Designing a minibinder for a 4'-phosphopantetheinyl transferase

An exposed β-strand poses a double chemical problem: its backbone needs hydrogen-bond partners, and its side chains need neighbours of suitable size and polarity. Our site, on a 4'-phosphopantetheinyl transferase family protein from Rhizobiaceae, is built mostly of strands and loops that mix greasy residues with charged ones. All structures and outcomes here are model predictions, and none has been tested experimentally.

The target: MGCILTQKADCGLDVEQIGRVDYRHLVPTVLAPEERSALLGLAEADRPDRFCEIWTLKEAYLKGRGLGISYPIRNISFSGFDGNRRCRVVGDERDDGSTWHFWSRPFAGAYSAAAAVRTQRDDVKFSATFIKDLP

The starting binder, 91 residues long: MTRKELKEKEIKDDALKAVFYALQLIELERKLPENPELKPKYEERKKKFEEIVGKNDFKVSSNPGLHFIKEGPIVFIYKEDGKWYPEIEEN

Folding the sequences together gives this model.
């Protein structure tokens, strides 16, 4: 489980187990065309990790937007996996994704986590921490 | 300590409390179906969480759908001025 907190800024977090479901069944409904093409350009061994990363990024974005399961998730497209993750949203007059900042990484050997924050700042830094004991 | 510094410390302390309450609420929600006697504790924690969130204008997102992992829950704190609060060391 995980948690993100901000003061005032919209934020979202998602954490999922890599390979919990066969990603190949989800590609047609989850991935934007550009994301599918990028995924298929990877070695097969790397695809489950990348799919889970994209999935958690989309979920973090949707949570930060307060959007539910009926949102057309294929209209969200993530890129920048060699550096700063970013998204572009097609056909949404309320938000094109450009004011959002993202973080994602694998952890604990088997999980993918992603965070999203909406802000006009350019200097967003994410710092993940683990709390071993709850009070 | 200045009044500004004291207020910033209070916000930092409240942010940490809010995170801990959010994680406790996830755990209580998981247990409630089989442990209805925990309902008063759940409602008490929820009330405290909502009070702290409202007091500080916090936004909180949490993920209930995973097992507890050895490293514990992952936490992010982001403040509007670009600082992360509370500053919790990685373990």
């Amino acid at each position: 489980m995980g948690c993100i907190l901000t003061q005032k800024a919209d934020c979202g977090l998602d954490v999922e187990q890599i390979g919990r479901v066969d990603y190949r069944h989800l590609v047609p409904t989850v991935l934007a065309p550009e994301e599918r093409s990028a995924l298929l350009g990877l070695a097969e061994a790397d695809r489950p990790d990348r799919f889970c990363e994209i999935w958690t990024l989309k979920e973090a974005y949707l949570k930060g937007r307060g959007l539910g399961i009926s949102y057309p998730i294929r209209n969200i497209s993530f890129s920048g996996f060699d550096g700063n993750r970013r998204c572009r949203v097609v056909g949404d007059e309320r938000d094109d994704g450009s004011t959002w900042h993202f973080w994602s990484r694998p952890f604990a050997g088997a999980y993918s986590a992603a965070a999203a924050v909406r802000t006009q700042r350019d200097d967003v830094k994410f710092s993940a921490t683990f709390i071993k004991d709850l009070p | 300590m200045t009044r500004k510094e004291l207020k910033e410390k209070e916000i930092k302390d409240d942010a940490l409390k809010a995170v801990f309450y959010a994680l406790q609420l996830i755990e209580l929600e998981r247990k409630l179906p089989e442990n209805p006697e925990l309902k008063p504790k759940y409602e008490e924690r929820k009330k405290k969480f909502e009070e702290i969130v409202g007091k500080n204008d916090f936004k909180v997102s949490s993920n209930p759908g995973l097992h507890f992992i050895k490293e514990g829950p992952i936490v992010f704190i982001y403040k509007e001025d670009g600082k992360w609060y509370p500053e919790i060391e990685e373990n």

The binder's two strands flank the target's N-terminal strand, Met1 to Gln7, and its second strand also pairs with target Thr129 and Ile131. Its first helix lies across target Met1, Cys3 and Leu5. In each round, a script makes replacements in the template, meaning the best design so far, and the variant is compared with it.

Round 1. The replacements A22P, F68H, I69V and E80L in the binder weaken predicted binding. In the loop between the strands, Val69 keeps the contact with target Tyr111 but loses the one Ile69 makes with Phe107. Binder residues 22, 68 and 80 have little or no contact either way. Proline lacks the amide hydrogen a helix needs, so Pro22 may disturb the first helix.

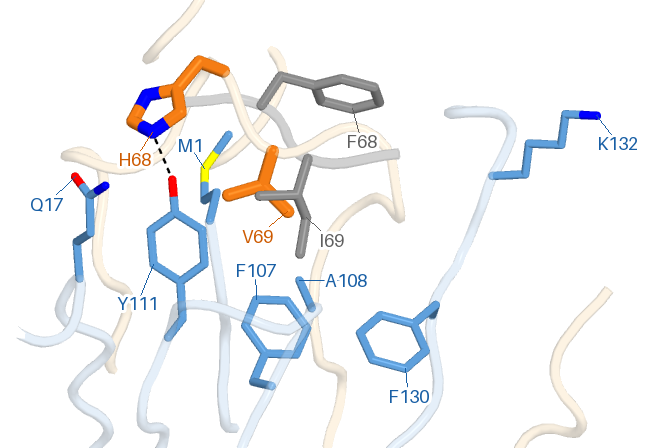
Binder replacements I69V and F68H near target Phe107 and Tyr111, with old side chains gray, new ones orange and target residues blue. In every panel, a dashed line is a polar contact in that particular model; the text counts only contacts that most of the models share.

Round 2. The binder is modified through I11R, L66I, I77L and E89Y, and its predicted affinity falls. Helix residue Arg11 settles against target Gln7, but the loop's Ile66 gives up leucine's packing on target Val15 and Tyr111. Binder Leu77 and Tyr89 find no lasting partner. Neighbouring loop contacts also fade, so the loop may have shifted as a whole.

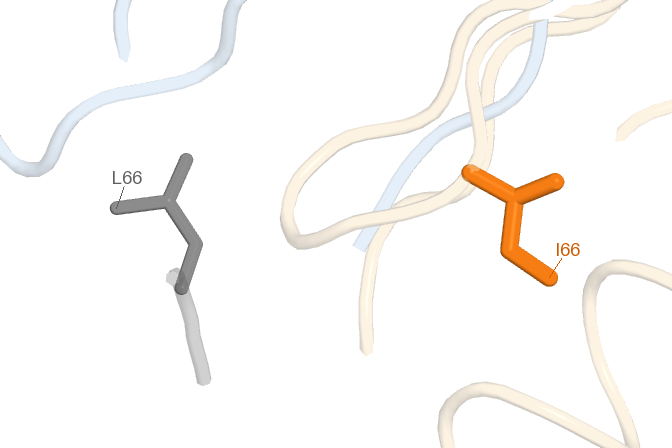
L66I, with the old binder overlaid on the new pose and no target residue near enough to draw.

Round 3. What the I26R, F58L, L66K, F76I variant does to modelled binding is reduce it. Leu58 preserves the first strand's contacts, but the newly charged Arg26 and Lys66 leave their hydrophobic partners, target Met1 and Val15 among them. On the second strand, Ile76 only grazes the target, losing phenylalanine's broad packing and its backbone bonds to target Cys3 and Leu5. The blame cannot be divided.

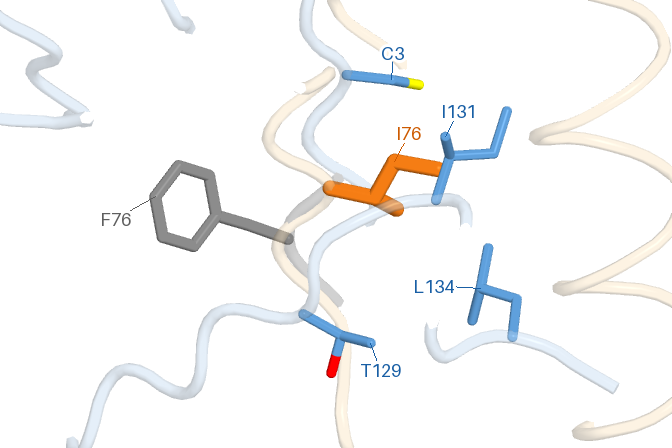
F76I with target Cys3, Thr129, Ile131 and Leu134, the old binder overlaid on the new pose.

Round 4. Two trims in the binder, I11V and I69V, leave predicted binding about as it is, and the template stays. Residue 11 still just brushes target Gln7, while Val69 holds target Phe107 and Tyr111 and adds Ala108. Valine seems sufficient here, which points to the other replacements in round 1.

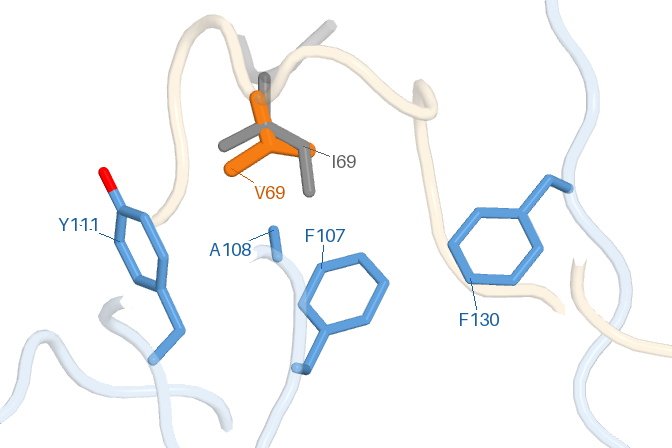
I69V beside target Phe107, Ala108, Tyr111 and Phe130.

Round 5. With I26K, F58K, I74V and N91K, expected affinity drops sharply. The model cannot place this variant reliably, so its contacts are unknown. In the template, Ile26 covers target Met1, Phe58 covers Leu5 and Ile74 meets Trp103. Putting lysines on the first two hydrophobic spots is a plausible cause, though shortening residue 74 may also contribute.

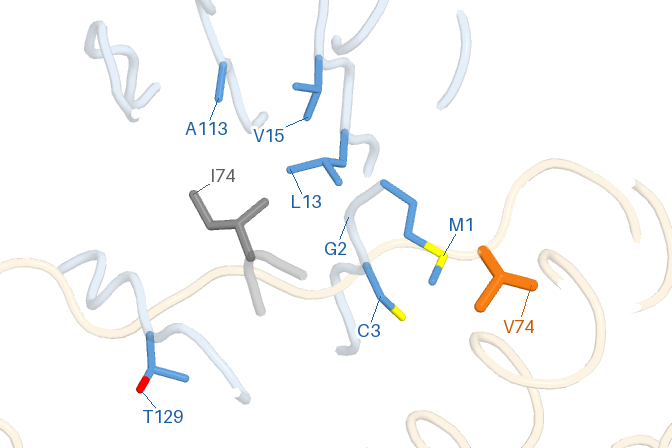
I74V among target Met1, Cys3, Leu13 and Val15, the variant overlaid on the earlier design's pose.

Round 6. Combining S62T, N63S, P73A and F76I improves predicted binding, and this variant becomes the template. On the first strand, Thr62 adds a backbone hydrogen bond to target Lys63. Binder Ser63 keeps asparagine's bond to target Asp14, gains one to the Val15 backbone and nestles against Leu13 and Val15. On the second strand, Ala73 retains the pairing with target Ile131. Ile76 covers less surface than phenylalanine but, unlike in round 3, stays bonded to target Cys3 and Leu5, so its fit seems to depend on context. No single replacement can claim the gain.

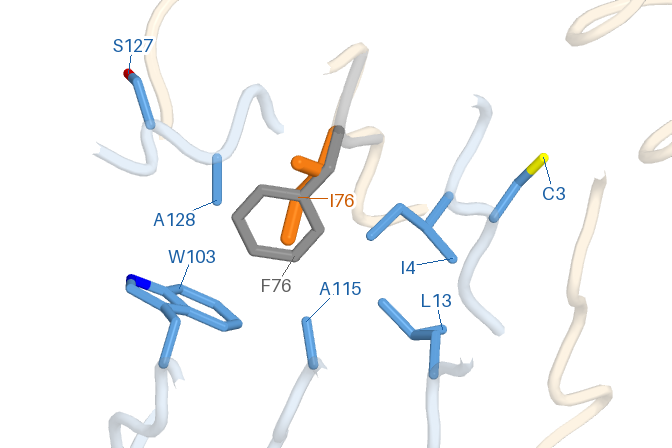
F76I among target Ile4, Leu13, Trp103 and Ala128.

Round 7. Y78F and E90W in the binder make no real difference to predicted binding, and neither is kept. On the second strand, Phe78 packs on target Thr6, Val117 and Val124 just as tyrosine does, suggesting that the hydroxyl is dispensable. In the tail, Trp90 trades a salt bridge to target Arg105 for contact with Ile131.

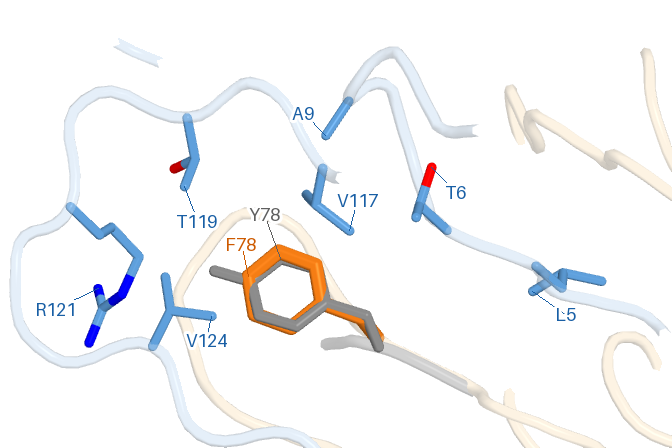
Y78F beside target Thr6, Val117 and Val124.

Round 8. The binder takes on N56V and S63Q, and its computed affinity falls steeply. At the end of the second helix, Val56 touches target Gln7 but loses the backbone bond to it. Binder Gln63 reaches target Lys63, abandoning serine's hydrogen bonds to Asp14 and Val15. Glutamine is probably too long for a spot where both serine and asparagine can bond to Asp14.

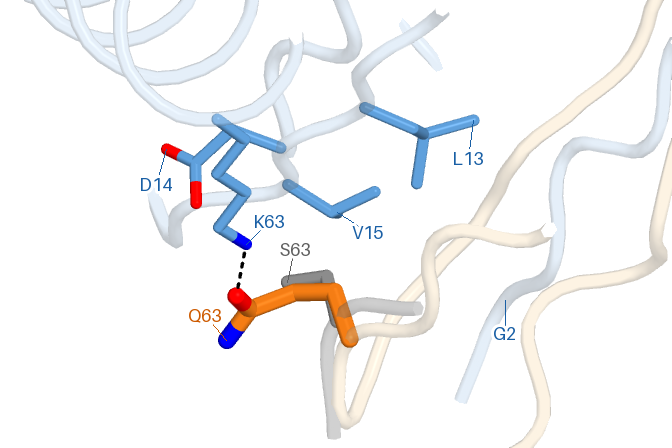
S63Q near target Asp14, Val15 and Lys63.

Round 9. The F20R, K59H, Y85F, E90K variant does essentially nothing to predicted binding, so the template stands. On the first strand, His59 exchanges lysine's salt bridge with target Asp10 for hydrogen bonds to Lys8, Ala9 and Asp10. Binder Arg20 loses target Ile131, Phe85 picks up Ser127, and Lys90 leaves Arg105. Neither salt bridge looks essential, although gains could be masking losses.

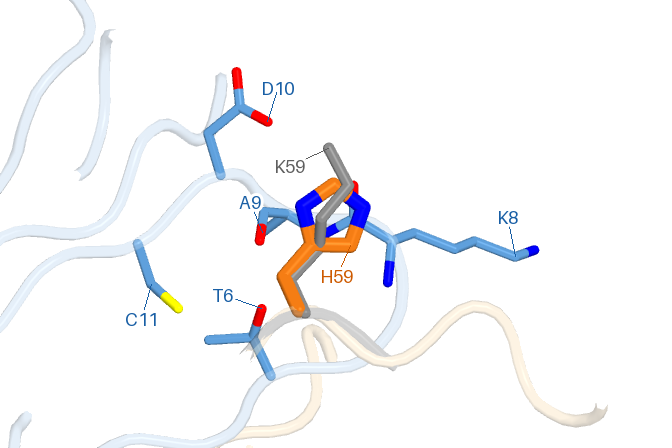
K59H beside target Lys8, Ala9 and Asp10.

Round 10. The set N56V, T62V, Y78H and E89D weakens modelled binding. Val56 again lacks the bond to target Gln7, whereas Val62 keeps threonine's contacts and Asp89 has little to lose. His78 remains paired with the target strand but no longer reaches Val124. A smaller, more polar ring may suit this greasy patch less well than tyrosine or phenylalanine.

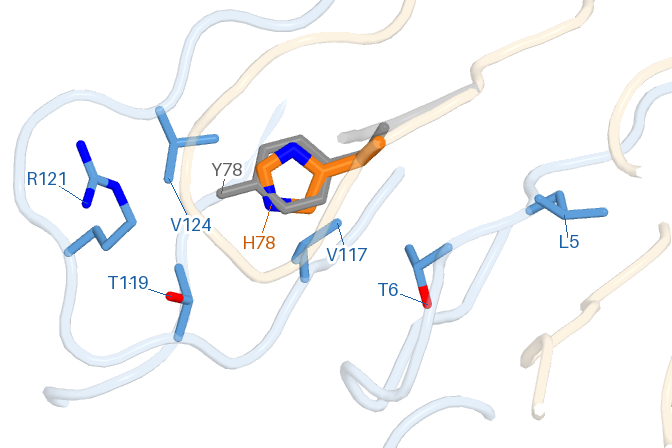
Y78H near target Thr6, Val117 and Val124.

Round 11. After S61V, T62N, A73K and Y78F, predicted affinity is much lower. Val61 has no hydroxyl to bond with the backbone of target Leu13, and Asn62 loses both firm packing on target Cys3 and the bond to Lys63. Binder Lys73 adds contact with target Leu134. Phe78 keeps its contacts and was tolerated in round 7, so suspicion falls mainly on the first strand.

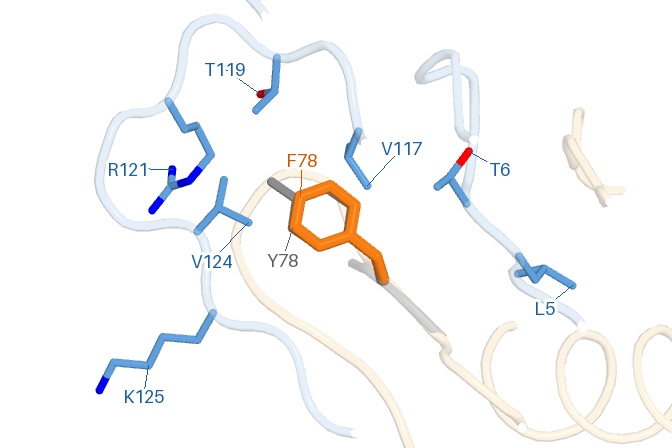
Y78F with target Leu5, Thr6, Val117 and Val124.

Round 12. Introducing A15L, V19N, I74F and E80D greatly reduces expected binding. In the first helix, the bulkier Leu15 and polar Asn19 both slip off target Leu5. Binder Asp80 moves from target Arg121 to Gln7 and Lys8. Phe74 touches more of the target than isoleucine does, including Leu13, Val15 and Trp103, but extra contact need not mean a better fit: the ring may crowd the pocket.

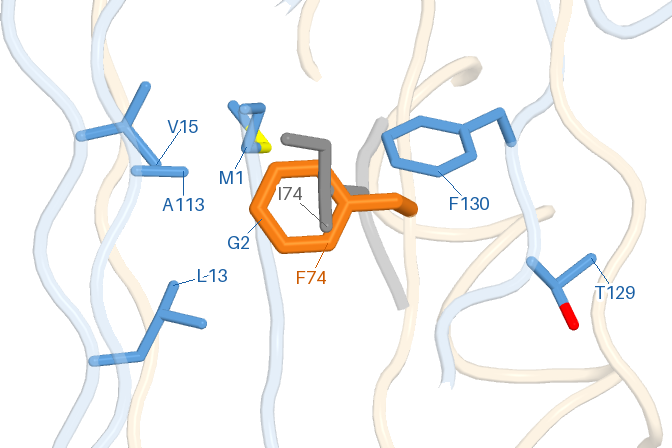
I74F among target Leu13, Val15, Ala113 and Phe130.

Round 13. V19E, Q24M, A73M and E90A in the binder severely weaken predicted binding. No dependable pose emerges, so only the old contacts offer clues. Binder Val19 rests on target Cys3 and Leu5, where burying glutamate's charge should be costly. Met73 adds bulk by target Met1, while positions 24 and 90 are more peripheral.

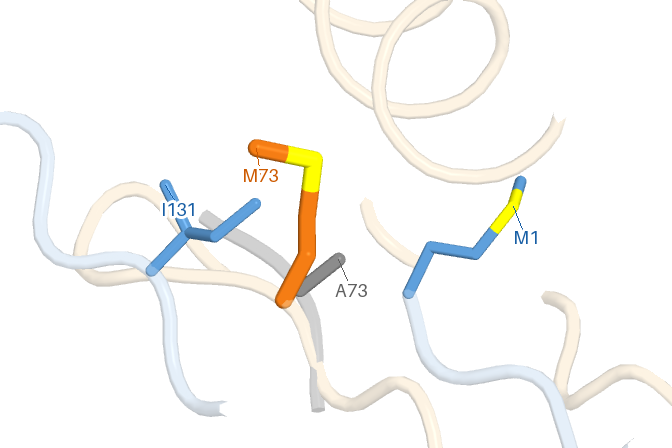
A73M beside target Met1 and Ile131.

Round 14. The binder is altered by S61T, E71D, E90I and N91A, and its modelled affinity declines. Thr61 bonds to the backbone of target Cys11 instead of Leu13, and neighbouring Thr62 loses its bond to target Lys63. As with valine, a branched side chain may fit poorly here. Binder Asp71 also leaves target Tyr111 and Ile90 leaves Arg105, while residue 91 remains marginal.

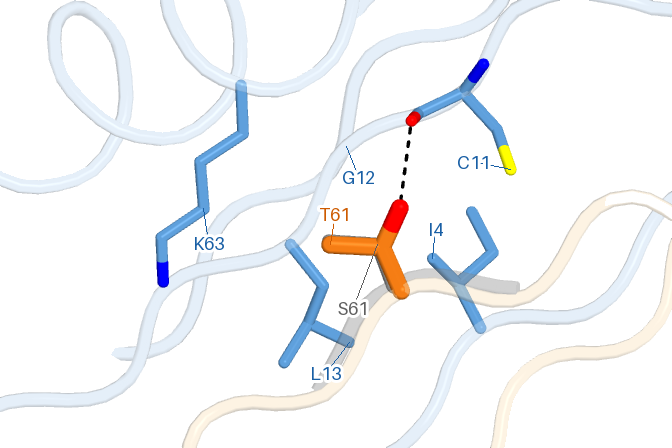
S61T near target Cys11, Gly12, Leu13 and Lys63.

Round 15. The effect of F58M, K59G, I74M and E80Q on predicted binding is a large loss. Met58 keeps target Leu5 but not Gln7, and Gly59 has no side chain to offer target Lys8, Ala9 or Asp10. Met74 stays in its pocket, while Gln80 loses the bond to target Arg121. Glycine's flexibility may loosen the first strand, and the helix also loses some packing on target Cys3 and Leu5.

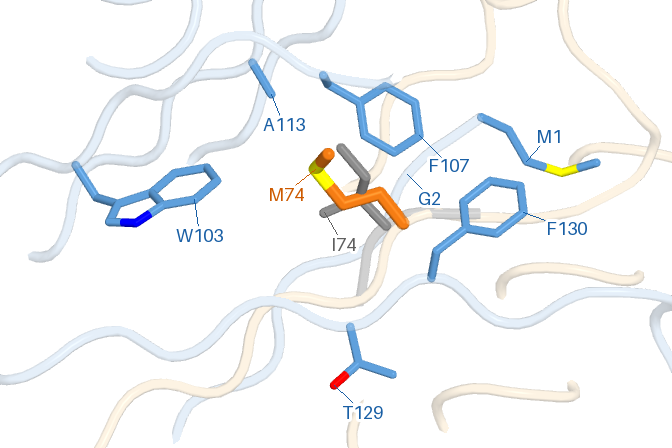
I74M among target Trp103, Phe107 and Ala113.

Round 16. Two loop replacements, L66G and I88T, strengthen predicted binding and are carried into the template. Gly66 loses leucine's contact with target Arg20 and just skims Val15, while Thr88 loosens its hold on target Thr129. The contacts do not explain the gain. Glycine might allow a loop shape unavailable to leucine, isoleucine or lysine, but its effect is not isolated.

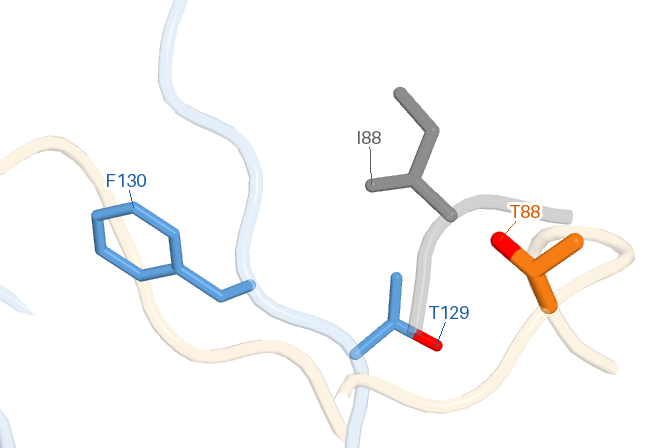
I88T beside target Thr129 and Phe130.

Round 17. With I26L and I74L, computed affinity holds steady and the template is unchanged. Leu26 still covers target Met1. Leu74 keeps its backbone pairing and its packing on target Trp103 and Phe107, though not Ala128. Preserving size and hydrophobicity appears to be enough at both positions.

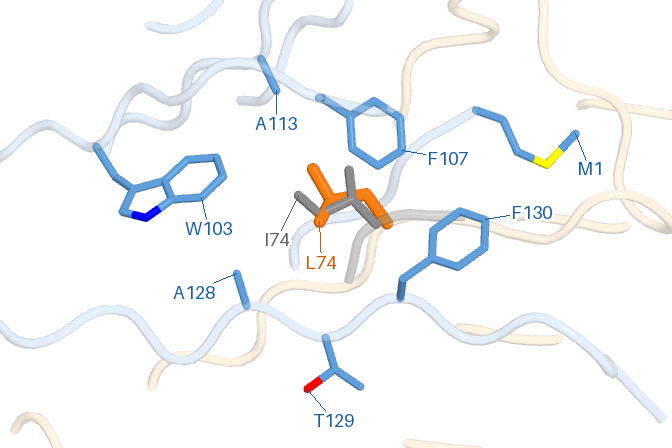
I74L among target Trp103, Phe107 and Ala128.

Round 18. The Q24Y, A73L, I74Q, V75N variant reduces predicted binding. Tyr24 makes no stable contact, Leu73 adds target Leu134, and Asn75 retains valine's partners. Gln74, however, loses target Trp103 and the backbone bonds to Met1 and Cys3. A polar amide in this hydrophobic pocket may be unsettling the strand pairing.

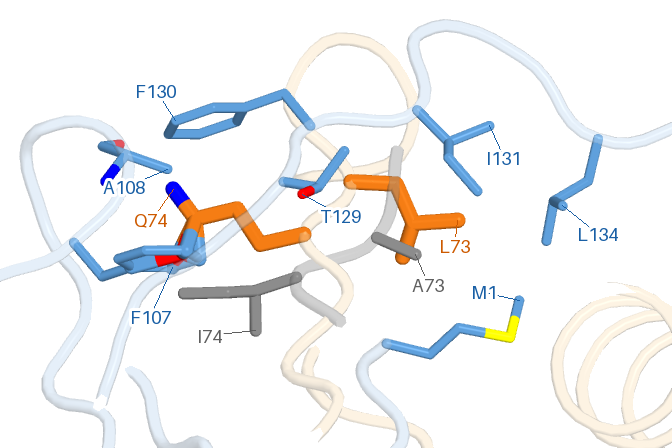
I74Q and A73L near target Met1, Phe107, Phe130 and Leu134.

The best design overall comes from round 16. It carries S62T, N63S, P73A, F76I, L66G and I88T, and is predicted to bind better than the start, with a confidently modelled interface.

Its sequence: MTRKELKEKEIKDDALKAVFYALQLIELERKLPENPELKPKYEERKKKFEEIVGKNDFKVSTSPGGHFIKEGAIVIIYKEDGKWYPETEEN

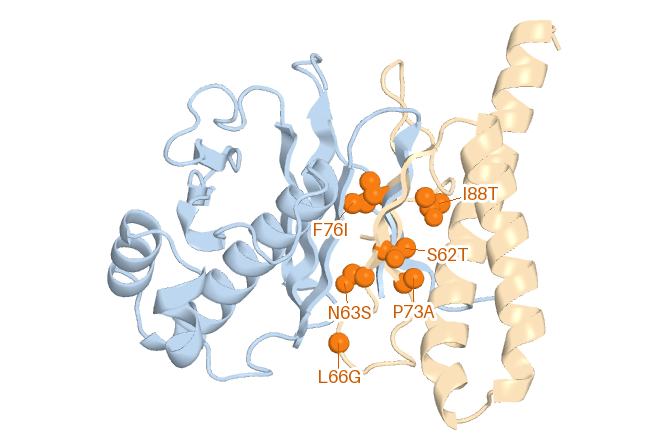
The final complex, with the target pale blue, the binder pale orange and side chains that differ from the start as orange spheres.

What does this target want? The predictions favor a binder that pairs with both edges of its N-terminal strand, through binder residues 57 to 63 on one side and 72 to 78 on the other. Small hydroxyl side chains suit positions 61 and 63, where serines bond to target Leu13, Asp14 and Val15, with threonine between them. Position 59 accepts lysine or histidine facing target Asp10.

The other side chains that carry the interface are mainly hydrophobic: isoleucine or leucine at binder position 74 and isoleucine at 76 against target Trp103, and tyrosine or phenylalanine at 78 against Val117 and Val124. Binder Ala15, Val19, Leu23, Ile26 and Phe58 cover the target's Met1, Cys3 and Leu5. The best design also has small residues at 66, 73 and 88.

Because replacements come in groups, the warnings are inferences. The predictions disfavor charged or polar groups at binder positions 19, 26, 58 and 74, larger side chains at 61, 73 and 74, glutamine at 63, valine at 56, glycine at 59 and proline within the first helix.